The target is a DUF1987 domain-containing protein from Bacteroidota, possibly a single domain of it. Its sequence is: MEELYIPGSDKTFTFNLKPGYIHIQGCSYPSNASVYFKPAHEWVKKYAEHPETVTILDCDFLCCDSSSARELTDLLHTLMKGINMAGKELKVRWRTDDDEDLLALAETIEERLNLRFEYYK

The site spans helices, strands and their connecting loops. The binder is a 117-residue nanobody, which starts as: QVQLVESGGGLVQAGDSLRLSCAASGRTDSIQFIGWFRQAPGKERERVASIFISEGEIDYADSVKGRFTISRDNAKRTLYLQMNTLKPEDTAVYYCAAYDGYGKAYWGQGTQVTVSS

Residues are numbered sequentially along each chain, not by an antibody scheme. Every structure and outcome here is computed, with no measured affinity behind it. Each variant is made from the reference, the best design so far.

Y102I replaces a CDR3 tyrosine that rests against target R116. Is binding enhanced?

Prediction: No, diminished. The variant cannot be placed confidently, but a flat ring may cover arginine better than a branched side chain does.

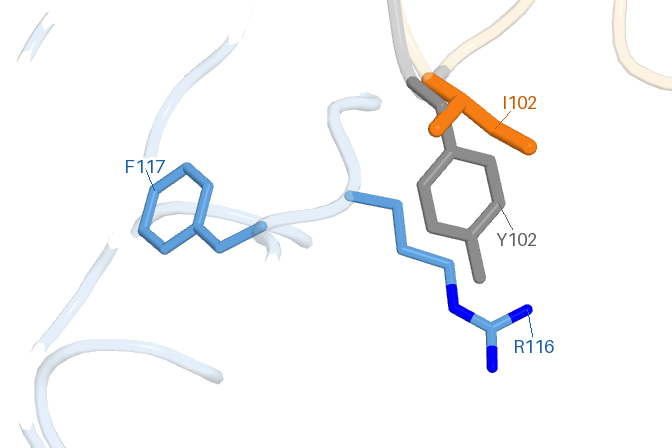
Y102I near target R116 and F117, with the old side chain gray, the new one orange and target residues blue. In every panel, a dashed line is a polar contact in that particular model; only those that persist from model to model count as bonds in the text.

In CDR2, D59 touches target M85. Is binding gained or reduced with D59I?

Prediction: Reduced. Isoleucine seems a natural partner for methionine, and without a reliable pose the loss goes unexplained.

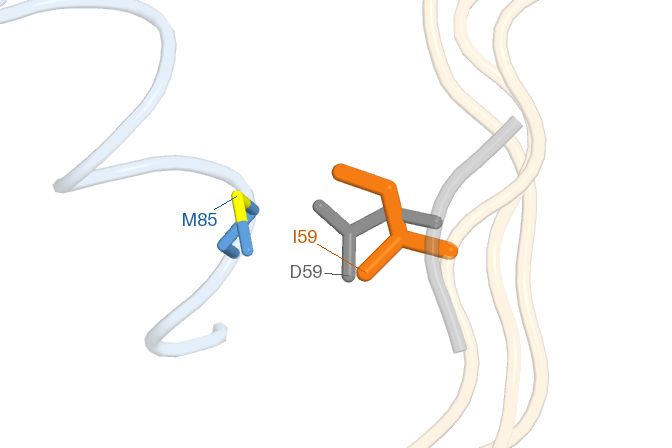
D59I beside target M85.

E57D shortens a glutamate salt-bridged to target K81, while D59M changes the neighbor of target M85. How does this variant compare with the reference?

Prediction: It binds far worse, and its placement is uncertain. Aspartate may fall short of the lysine, though either mutation could be responsible.

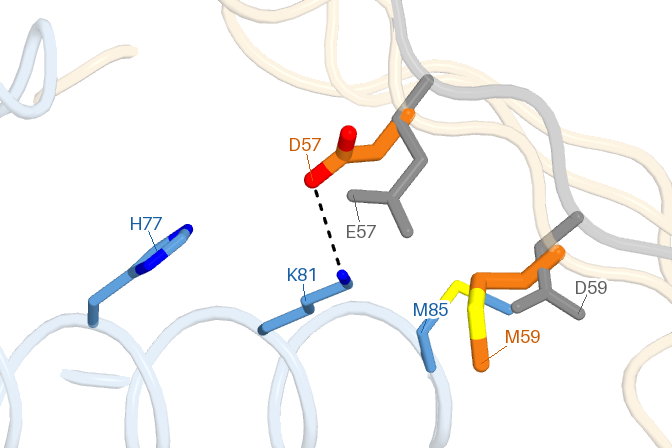
E57D and D59M with target H77, K81 and M85.

F52 in CDR2 lies across target K81, N84 and M85. Does F52I sacrifice binding strength?

Prediction: Yes, strength is sacrificed. No dependable pose emerges; isoleucine probably covers less of this helix than the ring does.

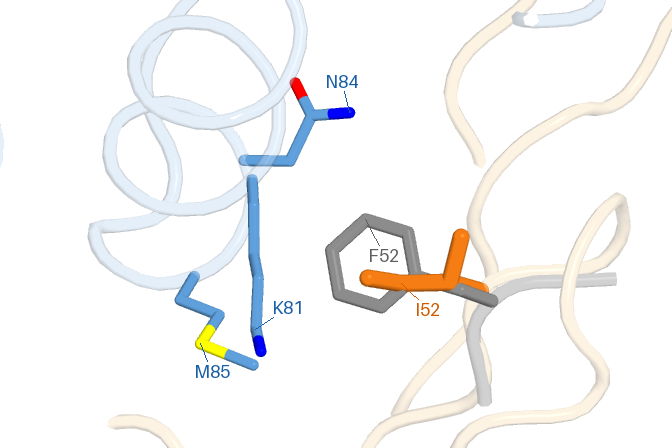
F52I with target K81, N84 and M85.

F33 in CDR1 meets target N84 and M85, while S54 in CDR2 has no lasting contact. What is the expected outcome of F33W with S54N?

Prediction: Probably greatly diminished binding. The binding geometry is unresolved. Tryptophan may crowd the helix, but its effect is not isolated.

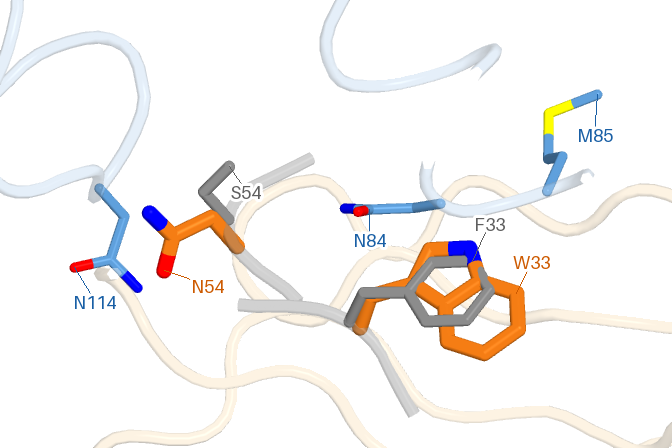
F33W and S54N with target N84, M85 and N114.

In CDR3, Y102 leans on target R116, and G103 grazes target E89 and L90. Is binding enhanced by Y102W with G103N?

Prediction: Yes, enhanced. W102 spans target R116 and E118. N103 nestles against target L90 and hydrogen-bonds to its backbone and to target N84. The broader ring and the added amide may each help, and both enter the reference.

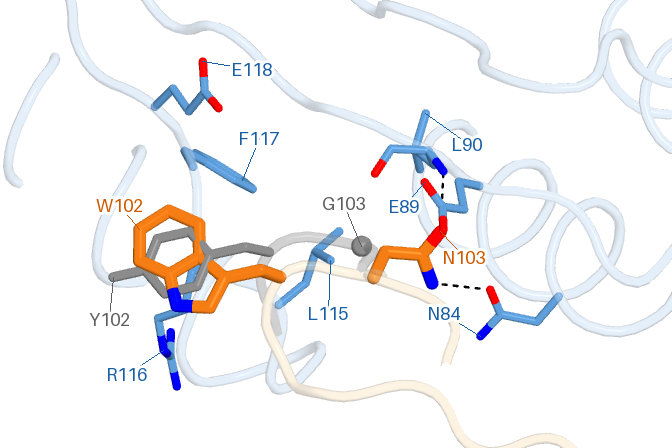
Y102W and G103N among target residues including N84, L90, R116 and E118.

In this reference, E55 of CDR2 hydrogen-bonds to target H77 and forms a salt bridge with target K81. Is binding gained or reduced with E55K?

Prediction: Neither; it is about the same. K55 still touches H77, and binder D59 now pairs with K81, perhaps offsetting the charge reversal. The reference keeps E55.

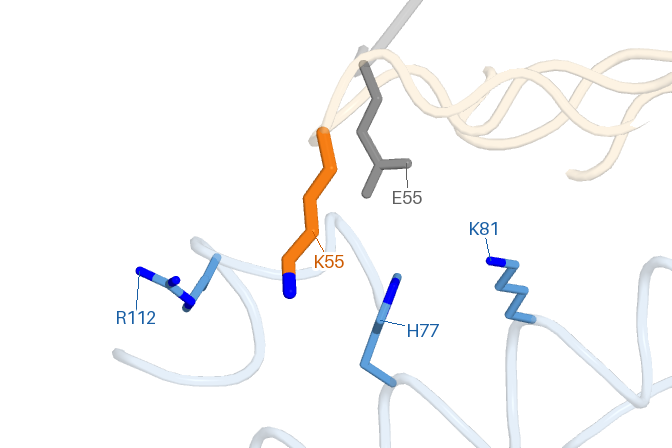
E55K with target H77, K81 and R112.

A105 in CDR3 sits against target E89 and hydrogen-bonds to it through the binder's backbone. Following A105Y, how does the binder compare with the reference?

Prediction: It binds far worse, with no trustworthy pose. Such a close backbone approach probably leaves little room for a ring.

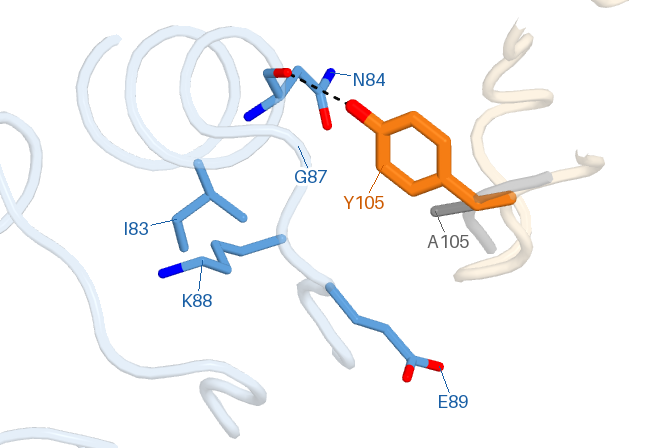
A105Y with target I83, N84, G87, K88 and E89.

Binder W102 covers target R116 and E118. Does W102L sacrifice binding strength?

Prediction: Yes, strength is lost. Leucine keeps R116 but no longer reaches E118. Together with Y102I, this suggests that a broad aromatic face matters more here than hydrophobicity alone.

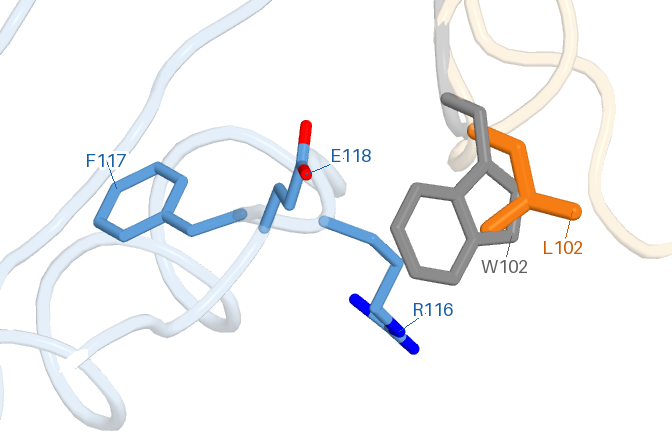
W102L with target R116, F117 and E118.

Q32 in CDR1 touches target N114, and binder E55 engages target H77 and K81. What is the expected outcome of Q32M with E55T?

Prediction: Probably much weaker binding. The complex cannot be modelled confidently. Since E55K is tolerated, suspicion falls on losing the amide at 32, but threonine at 55 is untested alone.

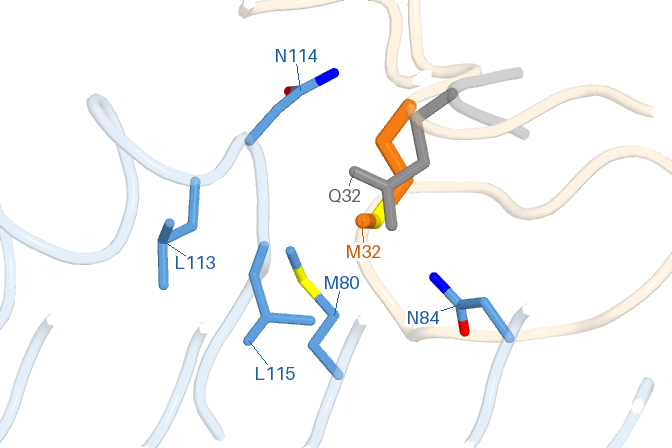
Q32M with target M80, N84, L113, N114 and L115.

Q32H puts histidine in place of that same glutamine beside target N114. Is binding enhanced?

Prediction: No, essentially unaltered. H32 stays against N114 and hydrogen-bonds to its backbone and to target N84, while binder N103 reaches target L115. New hydrogen bonds may merely repay the cost of displacing water. Q32 stays.

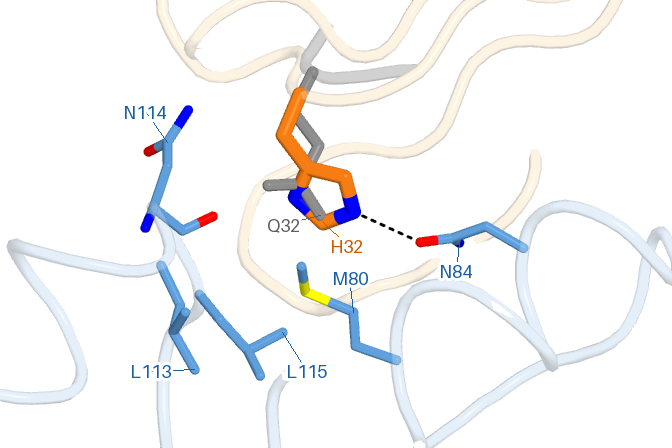
Q32H with target M80, N84, L113, N114 and L115.

Binder E57 pairs with target K81. Y99 in CDR3 lies along target N84, G87, K88 and E89, hydrogen-bonding to the backbone of G87 and K88. Is binding gained or reduced with E57V and Y99K?

Prediction: Sharply reduced, and no clear pose remains. Valine cannot form the salt bridge, and lysine lacks the ring and hydroxyl that fit the loop, so either loss could matter.

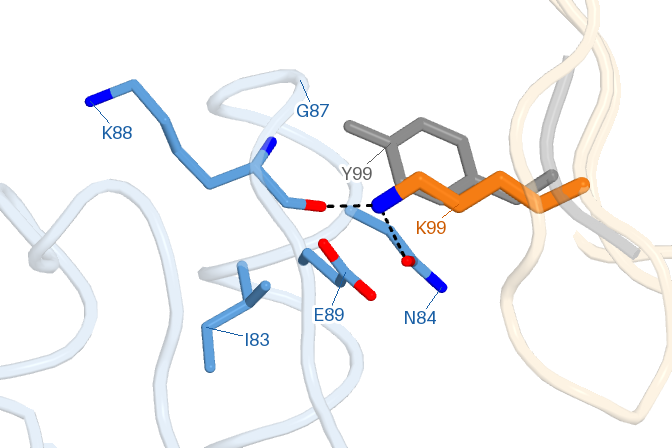
Y99K with target I83, N84, G87, K88 and E89.

Binder N103 hydrogen-bonds to target N84 and the L90 backbone, while its neighbor K104 only brushes target E89. Following N103S and K104R, how does the binder compare with the reference?

Prediction: It binds worse. S103 retains the L90 contacts but loses N84, and R104 remains peripheral. Serine's shorter reach is a plausible cause, though arginine may contribute.

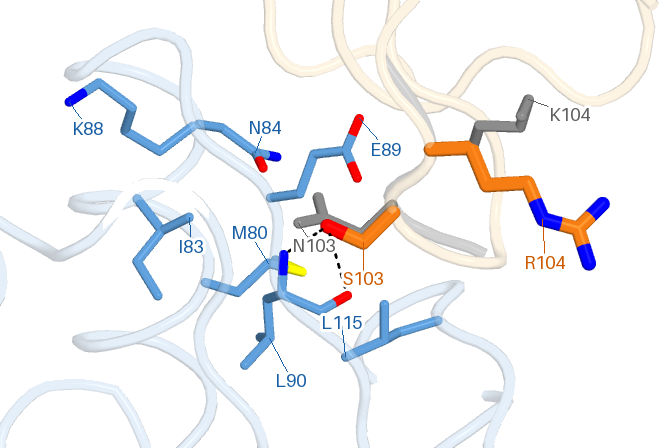
N103S and K104R among target residues including N84, E89 and L90.

S50 in CDR2 makes only glancing contact with target M85. Does S50D sacrifice binding strength?

Prediction: No, strength improves. D50 still scarcely meets M85, but the backbone of binder W102 gains a hydrogen bond to target K91, and binder N103 touches target L115. Local contacts do not explain the gain, which may be indirect. D50 joins the reference.

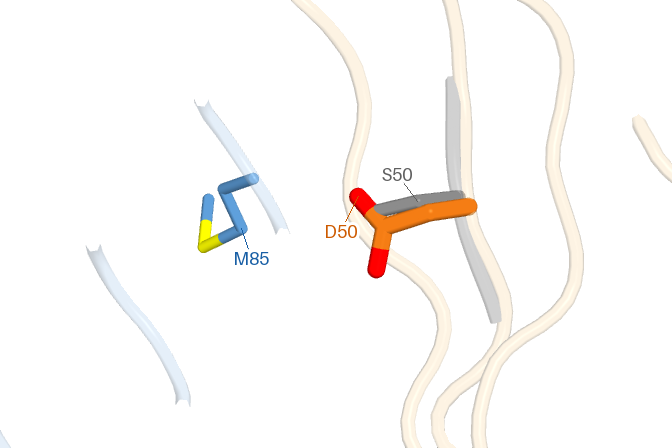
S50D beside target M85.

Binder Q32 adjoins target N114, and binder F52 covers target K81, N84 and M85. What is the expected outcome of Q32Y with F52L?

Prediction: Probably severely diminished binding, with no settled placement. Losing the ring at 52 echoes F52I, and tyrosine's bulk at 32 may add to the cost.

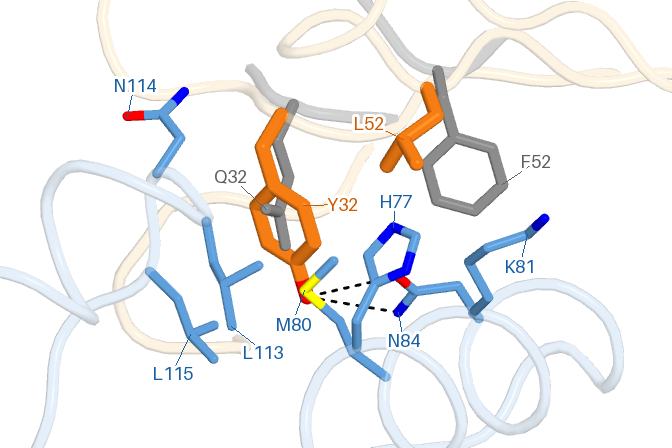
Q32Y and F52L among target residues including K81, N84 and N114.

G101 in CDR3 shares a backbone-to-backbone hydrogen bond with target R116. Is binding enhanced by G101N?

Prediction: Yes, greatly enhanced. N101 preserves that bond and also settles against target N114 and R116. It likely fills space that glycine leaves empty, with an amide suited to these polar neighbors. The mutation is carried forward.

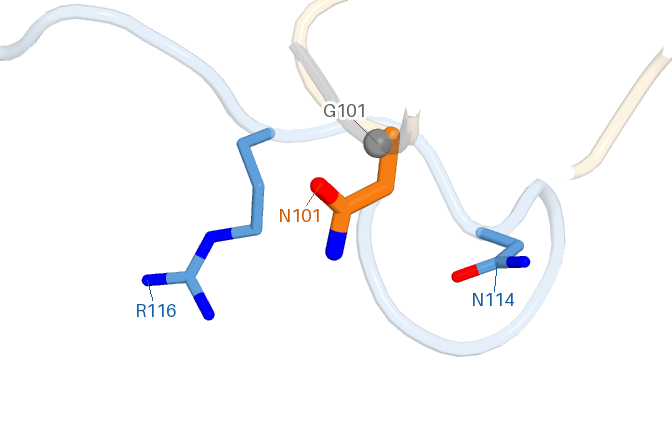
G101N with target N114 and R116.

Binder W102 now rests on target R116, its backbone bonded to target K91, while binder K104 skims target E89 and K91. Is binding gained or reduced with W102E and K104W?

Prediction: Heavily reduced, and the pose is unreliable. Glutamate looks complementary to arginine, yet losing the aromatic face may outweigh that attraction. Tryptophan at 104 could also interfere.

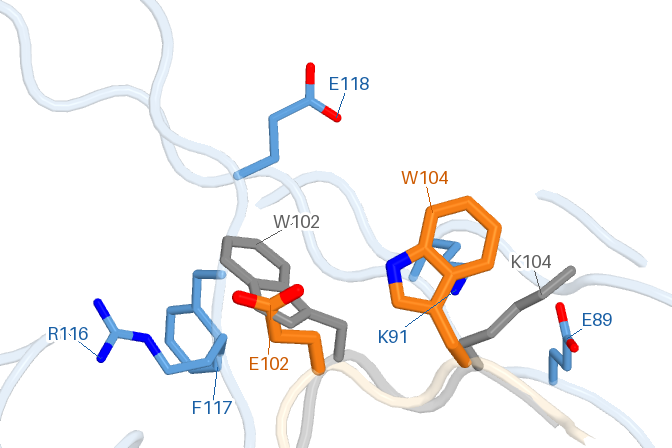
W102E and K104W laid onto the earlier design's pose, with target E89, K91, R116, F117 and E118.

Binder F33 presses against target N84 and M85. Following F33S, how does the binder compare with the reference?

Prediction: It binds worse. Serine holds no stable contact. Binder F52 also loses M85, and binder Y99 loses target G87 while gaining a hydrogen bond to the N84 backbone. The phenylalanine apparently braces neighboring rings as well as covering the helix.

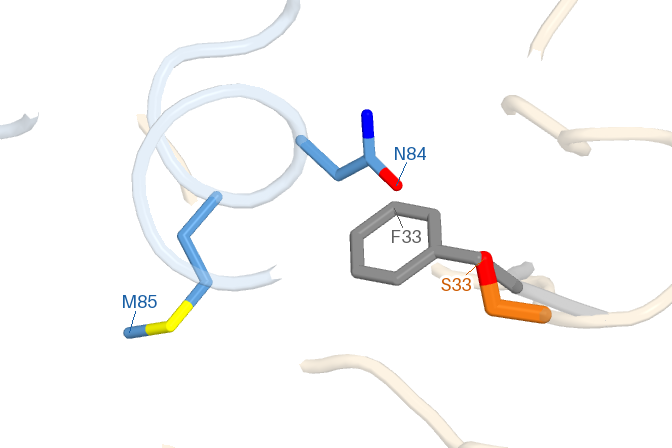
F33S with target N84 and M85.

Binder Q32 meets target N114, and binder F52 now lies on target K81 and M85. Does Q32R with F52I sacrifice binding strength?

Prediction: Yes, a great deal. R32 touches target M80 and N114 and hydrogen-bonds to target N84, but I52 keeps only K81. Hydrogen bonds from binder E55 to target H77 and from binder W102 to target K91 disappear. F52I is unfavorable alone and probably contributes; arginine's share is unknown.

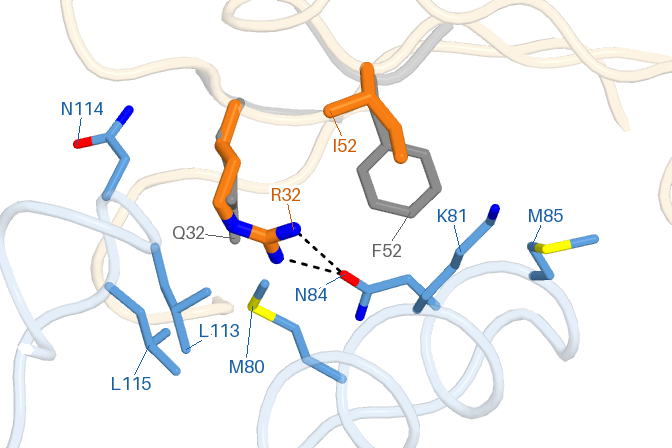
Q32R and F52I among target residues including M80, K81, N84, M85 and N114.

The best design overall carries S50D, G101N, Y102W and G103N. It is predicted to bind far better than the start, through a confidently modelled interface. Its sequence is: QVQLVESGGGLVQAGDSLRLSCAASGRTDSIQFIGWFRQAPGKERERVADIFISEGEIDYADSVKGRFTISRDNAKRTLYLQMNTLKPEDTAVYYCAAYDNWNKAYWGQGTQVTVSS

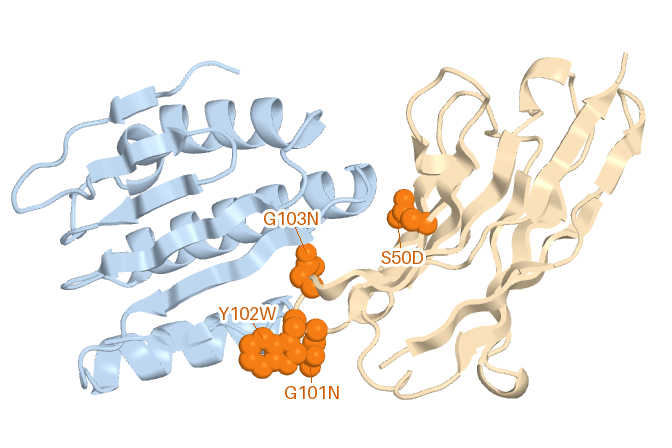
The final complex, with the target pale blue, the binder pale orange and side chains that differ from the start as orange spheres.

Against this target, the predictions favor aromatic cover over its K81 to E89 stretch, supplied by binder F33, F52 and Y99 and backed by framework F37, R47 and W107. Binder E55 and E57 pair with target K81, although position 55 tolerates lysine. Aspartate is favored at 50 and worth keeping at 59, for reasons the contacts leave unclear.

In CDR3, they favor asparagine at 101 against target N114 and R116, a broad aromatic at 102 over R116, and asparagine at 103 bridging target N84 and L90. Position 105 is best left small, and position 32 accepts glutamine or histidine. They argue against replacing the interface rings with aliphatic or small side chains, adding bulk at 105, and assuming that an extra hydrogen bond or a hydrophobic match must help.